User: The target is the quinol monooxygenase YgiN from Flavobacteriaceae.

Target sequence: MALVEVRSNKRSEFLNIMQEVALKTKEDHYCEKFEIYQDVENENIFSFFGSWKNPNGFRMHLKSDQFTMVLIALKLLKKNPEIRYFKNQMTMGIHGLKELRNILQAH

Starting nanobody, numbered sequentially along the chain: QVQLVESGGGLVQAGGSLRLSCAASGIKFKFMQMAWYRQDPGKQRALVARIGVFGRATYDDSVKGRFTISRDNAKNTVHLQMNSLKPEDTAVYYCNAYSYYESVDYWGQGTQVTVSS

Structure prediction before any mutation:
């Protein structure tokens, strides 16, 4: 996951690059998800989330032409991106949250 | 030195077809956005078609369904297939390359397309 703030005069260029990156990255058989979100309160703030089937798939992504375009896009940021790497994370749907709420409310 | 060289223009009757080609040199072509622009006498250049680094194409509404942009990264070329040509398509057509790495545009010298009634 990465959180970025783009310089306001470069927002359109950033979106062009990242749309191309998303198109190409989704063709990678090891890529499970690659999504880009824009902040509803600040149009220059974006987050993007990628997940790969295994660590080797992610390492191959880091060597790819689409990752080269990501590195080029970093030149358009107002400040250094906040990047987080997660492995073996727990997934909990709305059912899991309702179960937790029920447990917490029982005491 | 970056150079863009257009070819394939000329005179054609309405309803005919032309294929424009643009050969690029002196650049890392595969990381560039490529486009075709047109210029009418006394007017500013206008976008006709654009193709992204990974092949996403967009078109001006007036040419959708008639023109097709394509790129060949192995040959460093971009093409504009122009079908069902109309007299209104008459213009000088320019090849454009935008380098995301350098943040600059490069332009060809242009090729004349003339569509007679």
């Amino acid at each position: 996951m990465a959180l970025v703030e783009v310089r306001s005069n470069k927002r359109s260029e950033f979106l062009n690059i990242m749309q191309e990156v998303a198109l190409k990255t989704k063709e990678d058989h090891y890529c499970e998800k690659f999504e880009i979100y824009q902040d509803v309160e600040n149009e220059n703030i974006f987050s993007f989330f990628g997940s790969w089937k295994n660590p080797n798939g992610f390492r191959m992504h880091l060597k790819s032409d689409q990752f080269t375009m990501v590195l080029i896009a970093l030149k358009l940021l107002k400040k250094n991106p906040e990047i987080r790497y997660f492995k073996n994370q727990m997934t909990m749907g709305i059912h899991g949250l309702k179960e937790l709420r029920n447990i917490l409310q029982a005491h | 030195q970056v150079q863009l060289v257009e070819s394939g223009g000329g005179l054609v009757q309405a309803g005919g077809s032309l294929r424009l080609s643009c050969a690029a040199s002196g650049i890392k072509f595969k990381f560039m956005q490529m486009a075709w622009y047109r210029q009418d006498p006394g007017k500013q250049r206008a976008l006709v078609a654009r193709i992204g680094v990974f092949g996403r194409a967009t078109y001006d509404d007036s040419v959708k369904g008639r023109f097709t942009i394509s790129r060949d990264n192995a040959k460093n070329t971009v093409h504009l297939q122009m079908n069902s040509l109309k007299p209104e398509d008459t213009a000088v057509y320019y090849c454009n390359a935008y380098s995301y790495y350098e943040s600059v545009d490069y332009w060809g010298q242009g090729t004349q397309v003339t569509v007679s009634s």

Expert: All structures and binding effects here come from computation rather than measurement.

User: If the binder carried Gln33 to His and Gly52 to Lys, would it bind more strongly?

Expert: No, predicted binding stays about the same. In CDR1, His33 grazes target Glu20, where glutamine had no steady contact. In CDR2, Lys52 turns glycine's glancing contact with Glu20 into a salt bridge. Other contacts come and go, with binder Phe54 and Arg56 losing hydrogen bonds, so gains may offset losses. Neither change is kept.

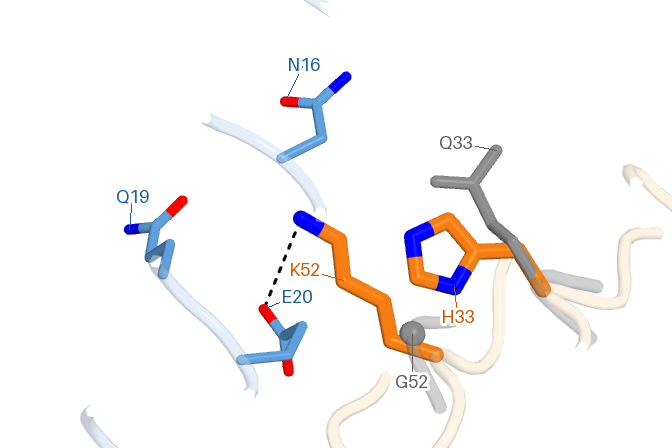
Gln33 to His and Gly52 to Lys near target Gln19 and Glu20, with old side chains gray, new ones orange and target residues blue. Throughout, dashed lines are the polar contacts of just the one model drawn; only those that persist from model to model count as bonds in the text.

User: Would a Phe54 to His variant outcompete the parent sequence?

Expert: No, it is predicted to lose badly. In CDR2, Phe54 nestles against target Glu20, Val21, Lys24, Asp65, Gln66 and Met69, and hydrogen-bonds to Glu20 through its backbone. The variant has no reliable modelled placement, suggesting that a smaller, more polar ring fills this site poorly.

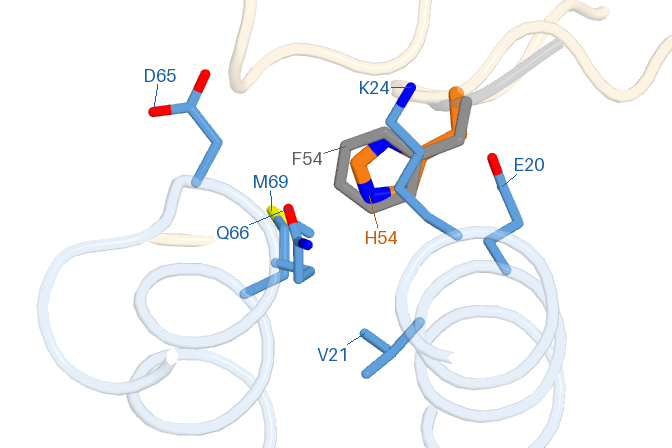
Phe54 to His among target Val21, Lys24 and Met69.

User: Does Tyr100 to Arg strengthen or weaken the complex?

Expert: It weakens the predicted complex. Tyr100 in CDR3 rests on target Glu13, Ile17 and Met69, while the arginine variant cannot be placed confidently. A positive charge might suit the glutamate, but probably not its hydrophobic neighbors.

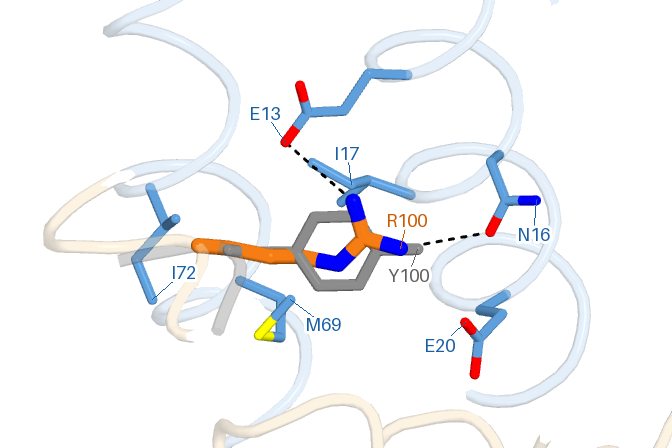
Tyr100 to Arg near target Glu13, Ile17 and Met69.

User: If the binder carried Lys30 to Arg, would binding get stronger?

Expert: No, it is expected to stay about the same. Either positive side chain forms a salt bridge from CDR1 to target Asp65. Lysine's packing there disappears, and binder Phe31 gains contact with target Ile72. Lys30 stays.

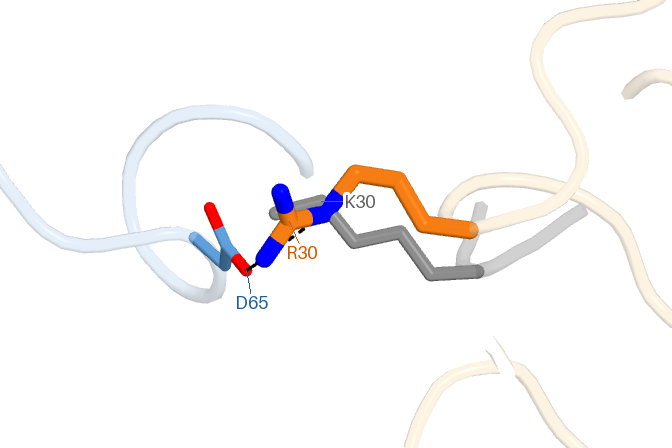
Lys30 to Arg beside target Asp65.

User: Would Tyr100 to Lys outcompete the parent sequence?

Expert: No, it is predicted to lose by a wide margin. No dependable binding arrangement emerges. A flexible, charged chain probably cannot replace the ring's packing against target Ile17 and Met69.

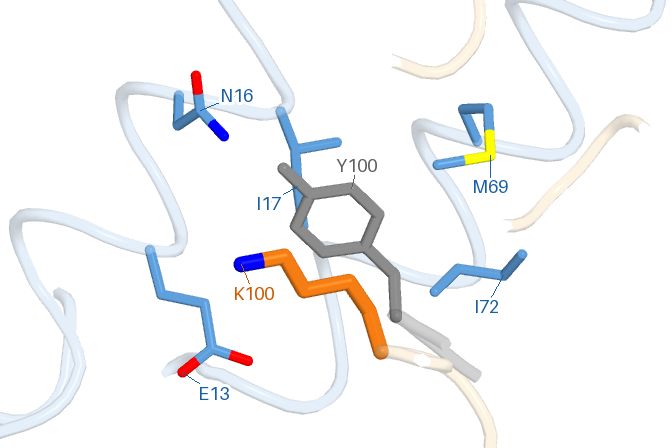
Tyr100 to Lys near target Glu13, Ile17 and Met69.

User: Do Phe54 to Ser and Arg56 to Asn together strengthen or weaken the complex?

Expert: They weaken it in the prediction. The parent sequence has Phe54's broad packing and a hydrogen bond from Arg56, also in CDR2, to target Gln19. The variant's contacts are uncertain. Losing the ring is a plausible cause, but this round cannot separate the changes.

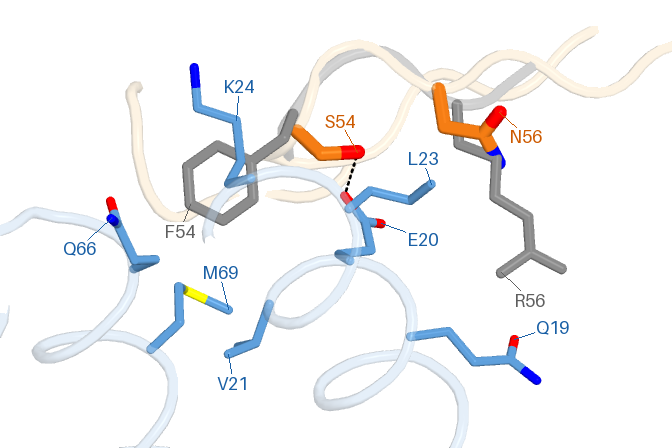
Phe54 to Ser and Arg56 to Asn near target Gln19, Glu20 and Met69.

User: With Arg56 to Gly alone, would binding get stronger?

Expert: No, computed binding is about unchanged. Glycine gives up the hydrogen bond and packing with target Gln19, while binder Val53 gains packing against target Glu20. Arg56 stays, though its side chain appears dispensable.

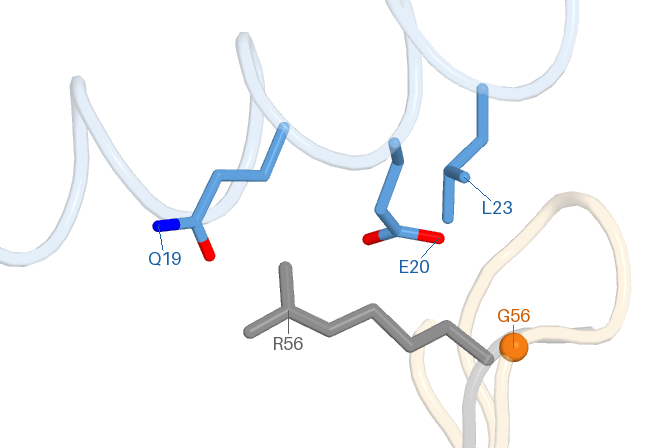
Arg56 to Gly near target Gln19, Glu20 and Leu23.

User: Would Arg56 to His outcompete the parent sequence?

Expert: Plausibly not; they are predicted to be evenly matched. Histidine leans on target Leu23 instead of engaging Gln19, apparently an even trade, and is not kept.

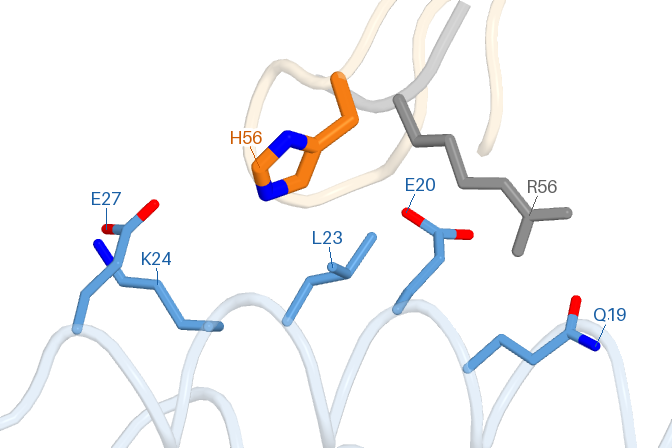
Arg56 to His near target Gln19 and Leu23.

User: Does Tyr101 to Ile strengthen or weaken the complex?

Expert: Neither, as modelled. This CDR3 position still contacts target Ile72 but loses its backbone hydrogen bond to Lys75, while binder Arg56 picks up target Leu23. Tyr101 stays, although its ring seems unnecessary.

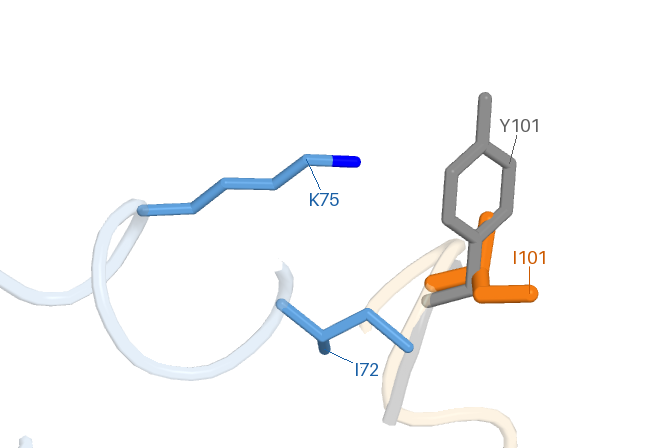
Tyr101 to Ile beside target Ile72 and Lys75.

User: If the binder carried Tyr100 to His, would binding get stronger?

Expert: Yes, it is predicted to get stronger. Histidine preserves the packing against target Glu13, Ile17 and Met69 and adds a hydrogen bond to Glu13. Binder Gly55 and Arg56 also gain backbone hydrogen bonds to target Glu20. A compact ring with polar nitrogens seems to suit this partly hydrophobic, partly acidic patch. His100 joins the parent sequence.

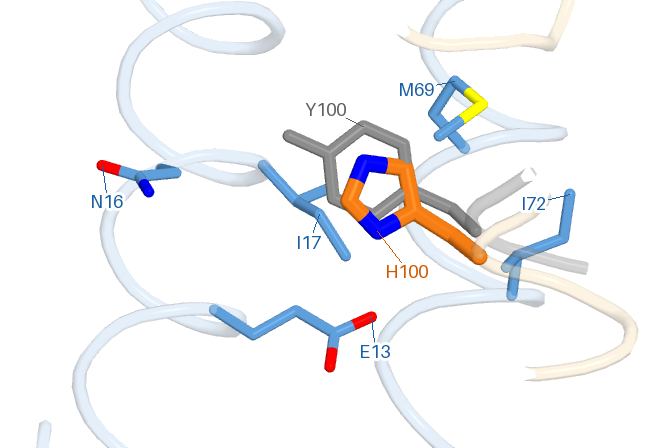
Tyr100 to His near target Glu13, Ile17 and Met69.

User: Would Ser103 to Gly outcompete this new parent sequence?

Expert: Plausibly not; the prediction puts them level. Ser103 in CDR3 only brushes target Lys10, and glycine makes no lasting contact, so there seems little to lose. The change is set aside.

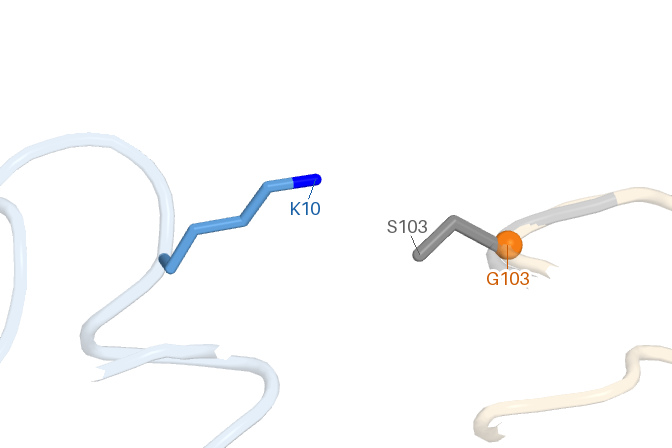
Ser103 to Gly near target Lys10.

User: Does Tyr98 to Gly strengthen or weaken the complex?

Expert: It greatly weakens the predicted complex. Tyr98 in CDR3 lies against target Glu13 and hydrogen-bonds to it. With glycine, the binder finds no convincing position. Removing the side chain probably costs those interactions and may also loosen the loop.

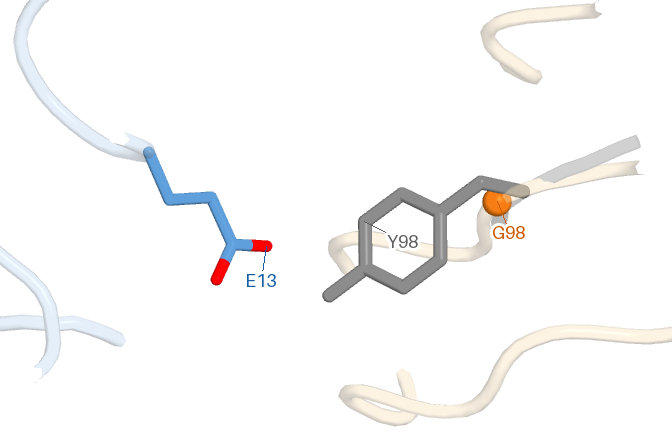
Tyr98 to Gly beside target Glu13.

User: With Ser103 to Gln, would binding get stronger?

Expert: Yes, modelled binding strengthens. Where serine hardly reaches target Lys10, glutamine hydrogen-bonds to both Lys10 and Glu13. Its amide can both accept and donate hydrogen bonds, and the extra length probably brings these opposite charges within reach. Gln103 is carried forward with His100.

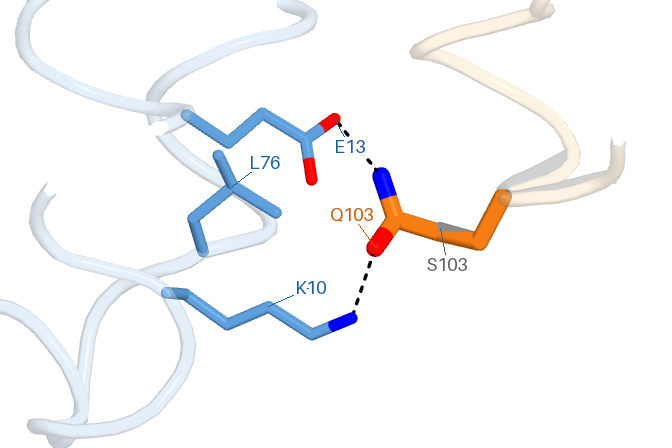
Ser103 to Gln near target Lys10, Glu13 and Leu76.

User: Would Tyr98 to Arg outcompete the parent sequence?

Expert: Plausibly not; their predicted binding is similar. Arginine replaces tyrosine's hydrogen bond and packing at target Glu13 with a salt bridge, but sits near the target's positive Lys10, so repulsion may cancel the benefit. Packing also shifts elsewhere, including binder His100 losing target Met69. Tyr98 stays.

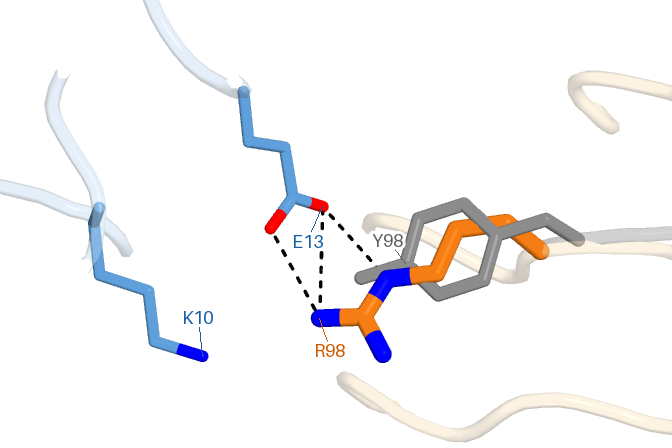
Tyr98 to Arg near target Lys10 and Glu13.

User: Do Phe31 to Asp and Phe54 to Asn strengthen or weaken the complex?

Expert: They are predicted to weaken it sharply. Phe31 in CDR1 normally covers target Asp65, Thr68 and Met69, sharing that methionine with binder Phe54. The new contacts cannot be modelled reliably. Losing both rings and putting an acid near target Asp65 could each hurt, but their shares are unknown.

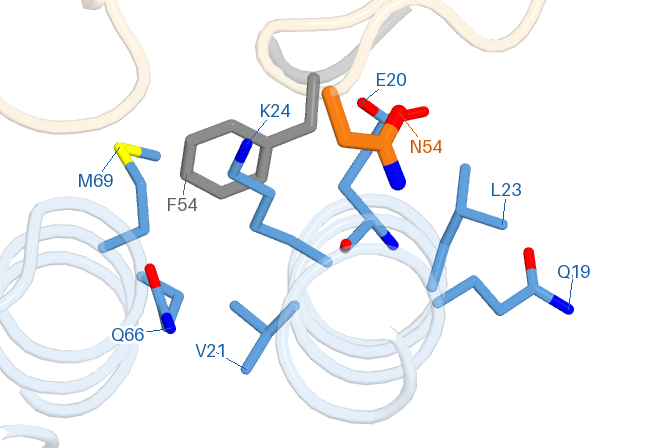
Phe54 to Asn, laid onto the parent sequence's pose, near target Val21, Lys24 and Met69.

User: If the binder carried Arg56 to Ile and Tyr101 to Asp, would binding get stronger?

Expert: Yes, stronger binding is expected. Ile56 loses arginine's hydrogen bond to target Gln19 but lies across Gln19, Glu20 and Leu23, retaining the backbone bond to Glu20. Asp101 still touches target Ile72 and trades tyrosine's packing and backbone bond at Lys75 for a salt bridge. Broader packing, charge pairing or both may be responsible, since neither change is tested alone. Both enter the parent sequence.

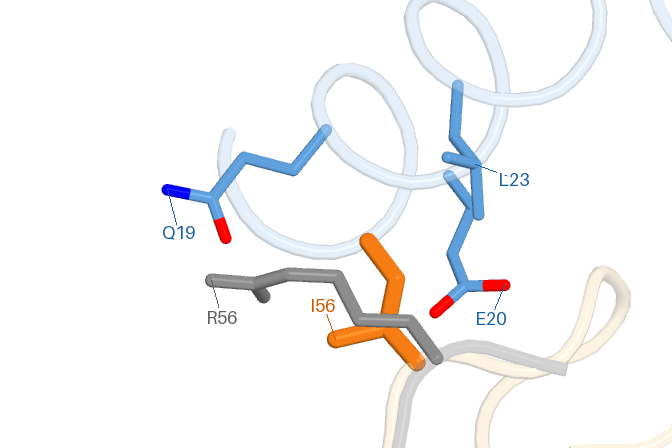
Arg56 to Ile near target Gln19, Glu20 and Leu23.

User: Would Phe31 to Leu with Gly55 to Ser outcompete the parent sequence?

Expert: Plausibly not; they look evenly matched in the prediction. Leu31 holds on to target Thr68 and Met69 but loses Asp65. Ser55 in CDR2 keeps glycine's backbone hydrogen bond to target Glu20, which needs no side chain. Neither is adopted.

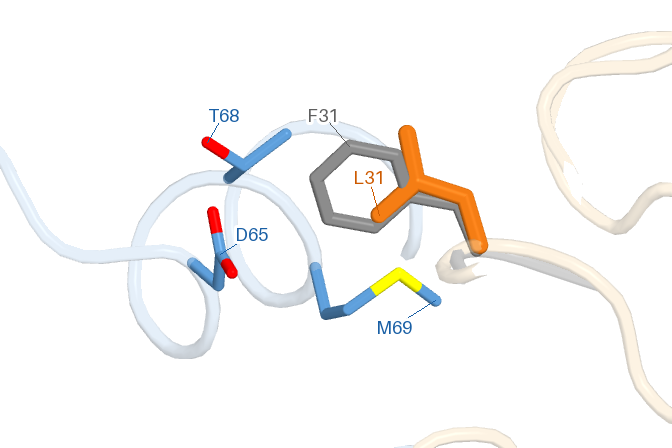
Phe31 to Leu near target Asp65, Thr68 and Met69.

User: Does Phe31 to Leu alone strengthen or weaken the complex?

Expert: It is predicted to do neither. Here leucine loses target Asp65 and Thr68 and retains only Met69, suggesting that hydrophobic contact with the methionine may be enough. Phe31 stays.

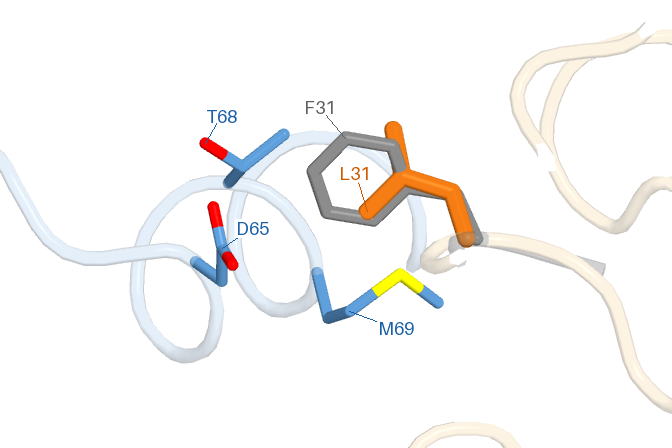
Phe31 to Leu on its own, beside target Asp65, Thr68 and Met69.

User: Which design comes out best overall?

Expert: The one carrying Arg56 to Ile, Tyr100 to His, Tyr101 to Asp and Ser103 to Gln. Its predicted binding is far better than the starting nanobody's, though confidence in the modelled interface is moderate.

Its sequence: QVQLVESGGGLVQAGGSLRLSCAASGIKFKFMQMAWYRQDPGKQRALVARIGVFGIATYDDSVKGRFTISRDNAKNTVHLQMNSLKPEDTAVYYCNAYSHDEQVDYWGQGTQVTVSS

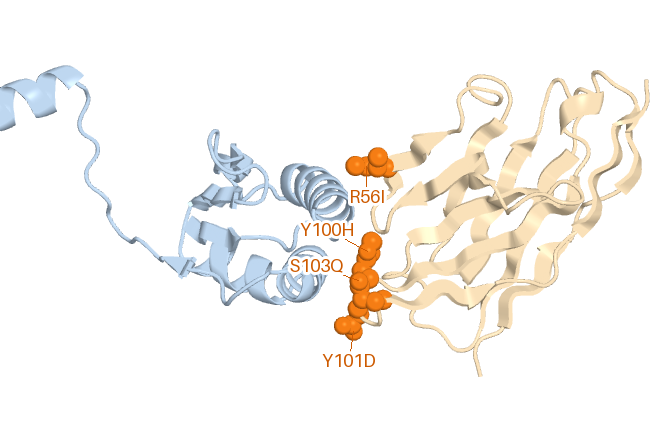
The whole final complex, with the target pale blue, the binder pale orange and changed side chains as orange spheres.

User: What does this target want from a binder?

Expert: The predictions favor covering the target's helical surface around Ile17, Val21 and Met69 while pairing with nearby charges. On the binder, that means a large hydrophobic ring at 54, a compact hydrogen-bonding ring at 100, and phenylalanine or leucine at 31. Position 98 needs to reach target Glu13, as tyrosine and arginine do, while the CDR2 backbone engages target Glu20.

Around that core, they favor glutamine at 103 to bridge target Lys10 and Glu13, and isoleucine at 56 together with aspartate at 101, facing target Leu23 and Lys75 respectively. Lysine or arginine at 30 serves for target Asp65.

They argue against smaller polar residues at 54, long positive side chains at 100 and glycine at 98. A new salt bridge does not always improve predicted binding, especially when it displaces other contacts or sits beside a like charge.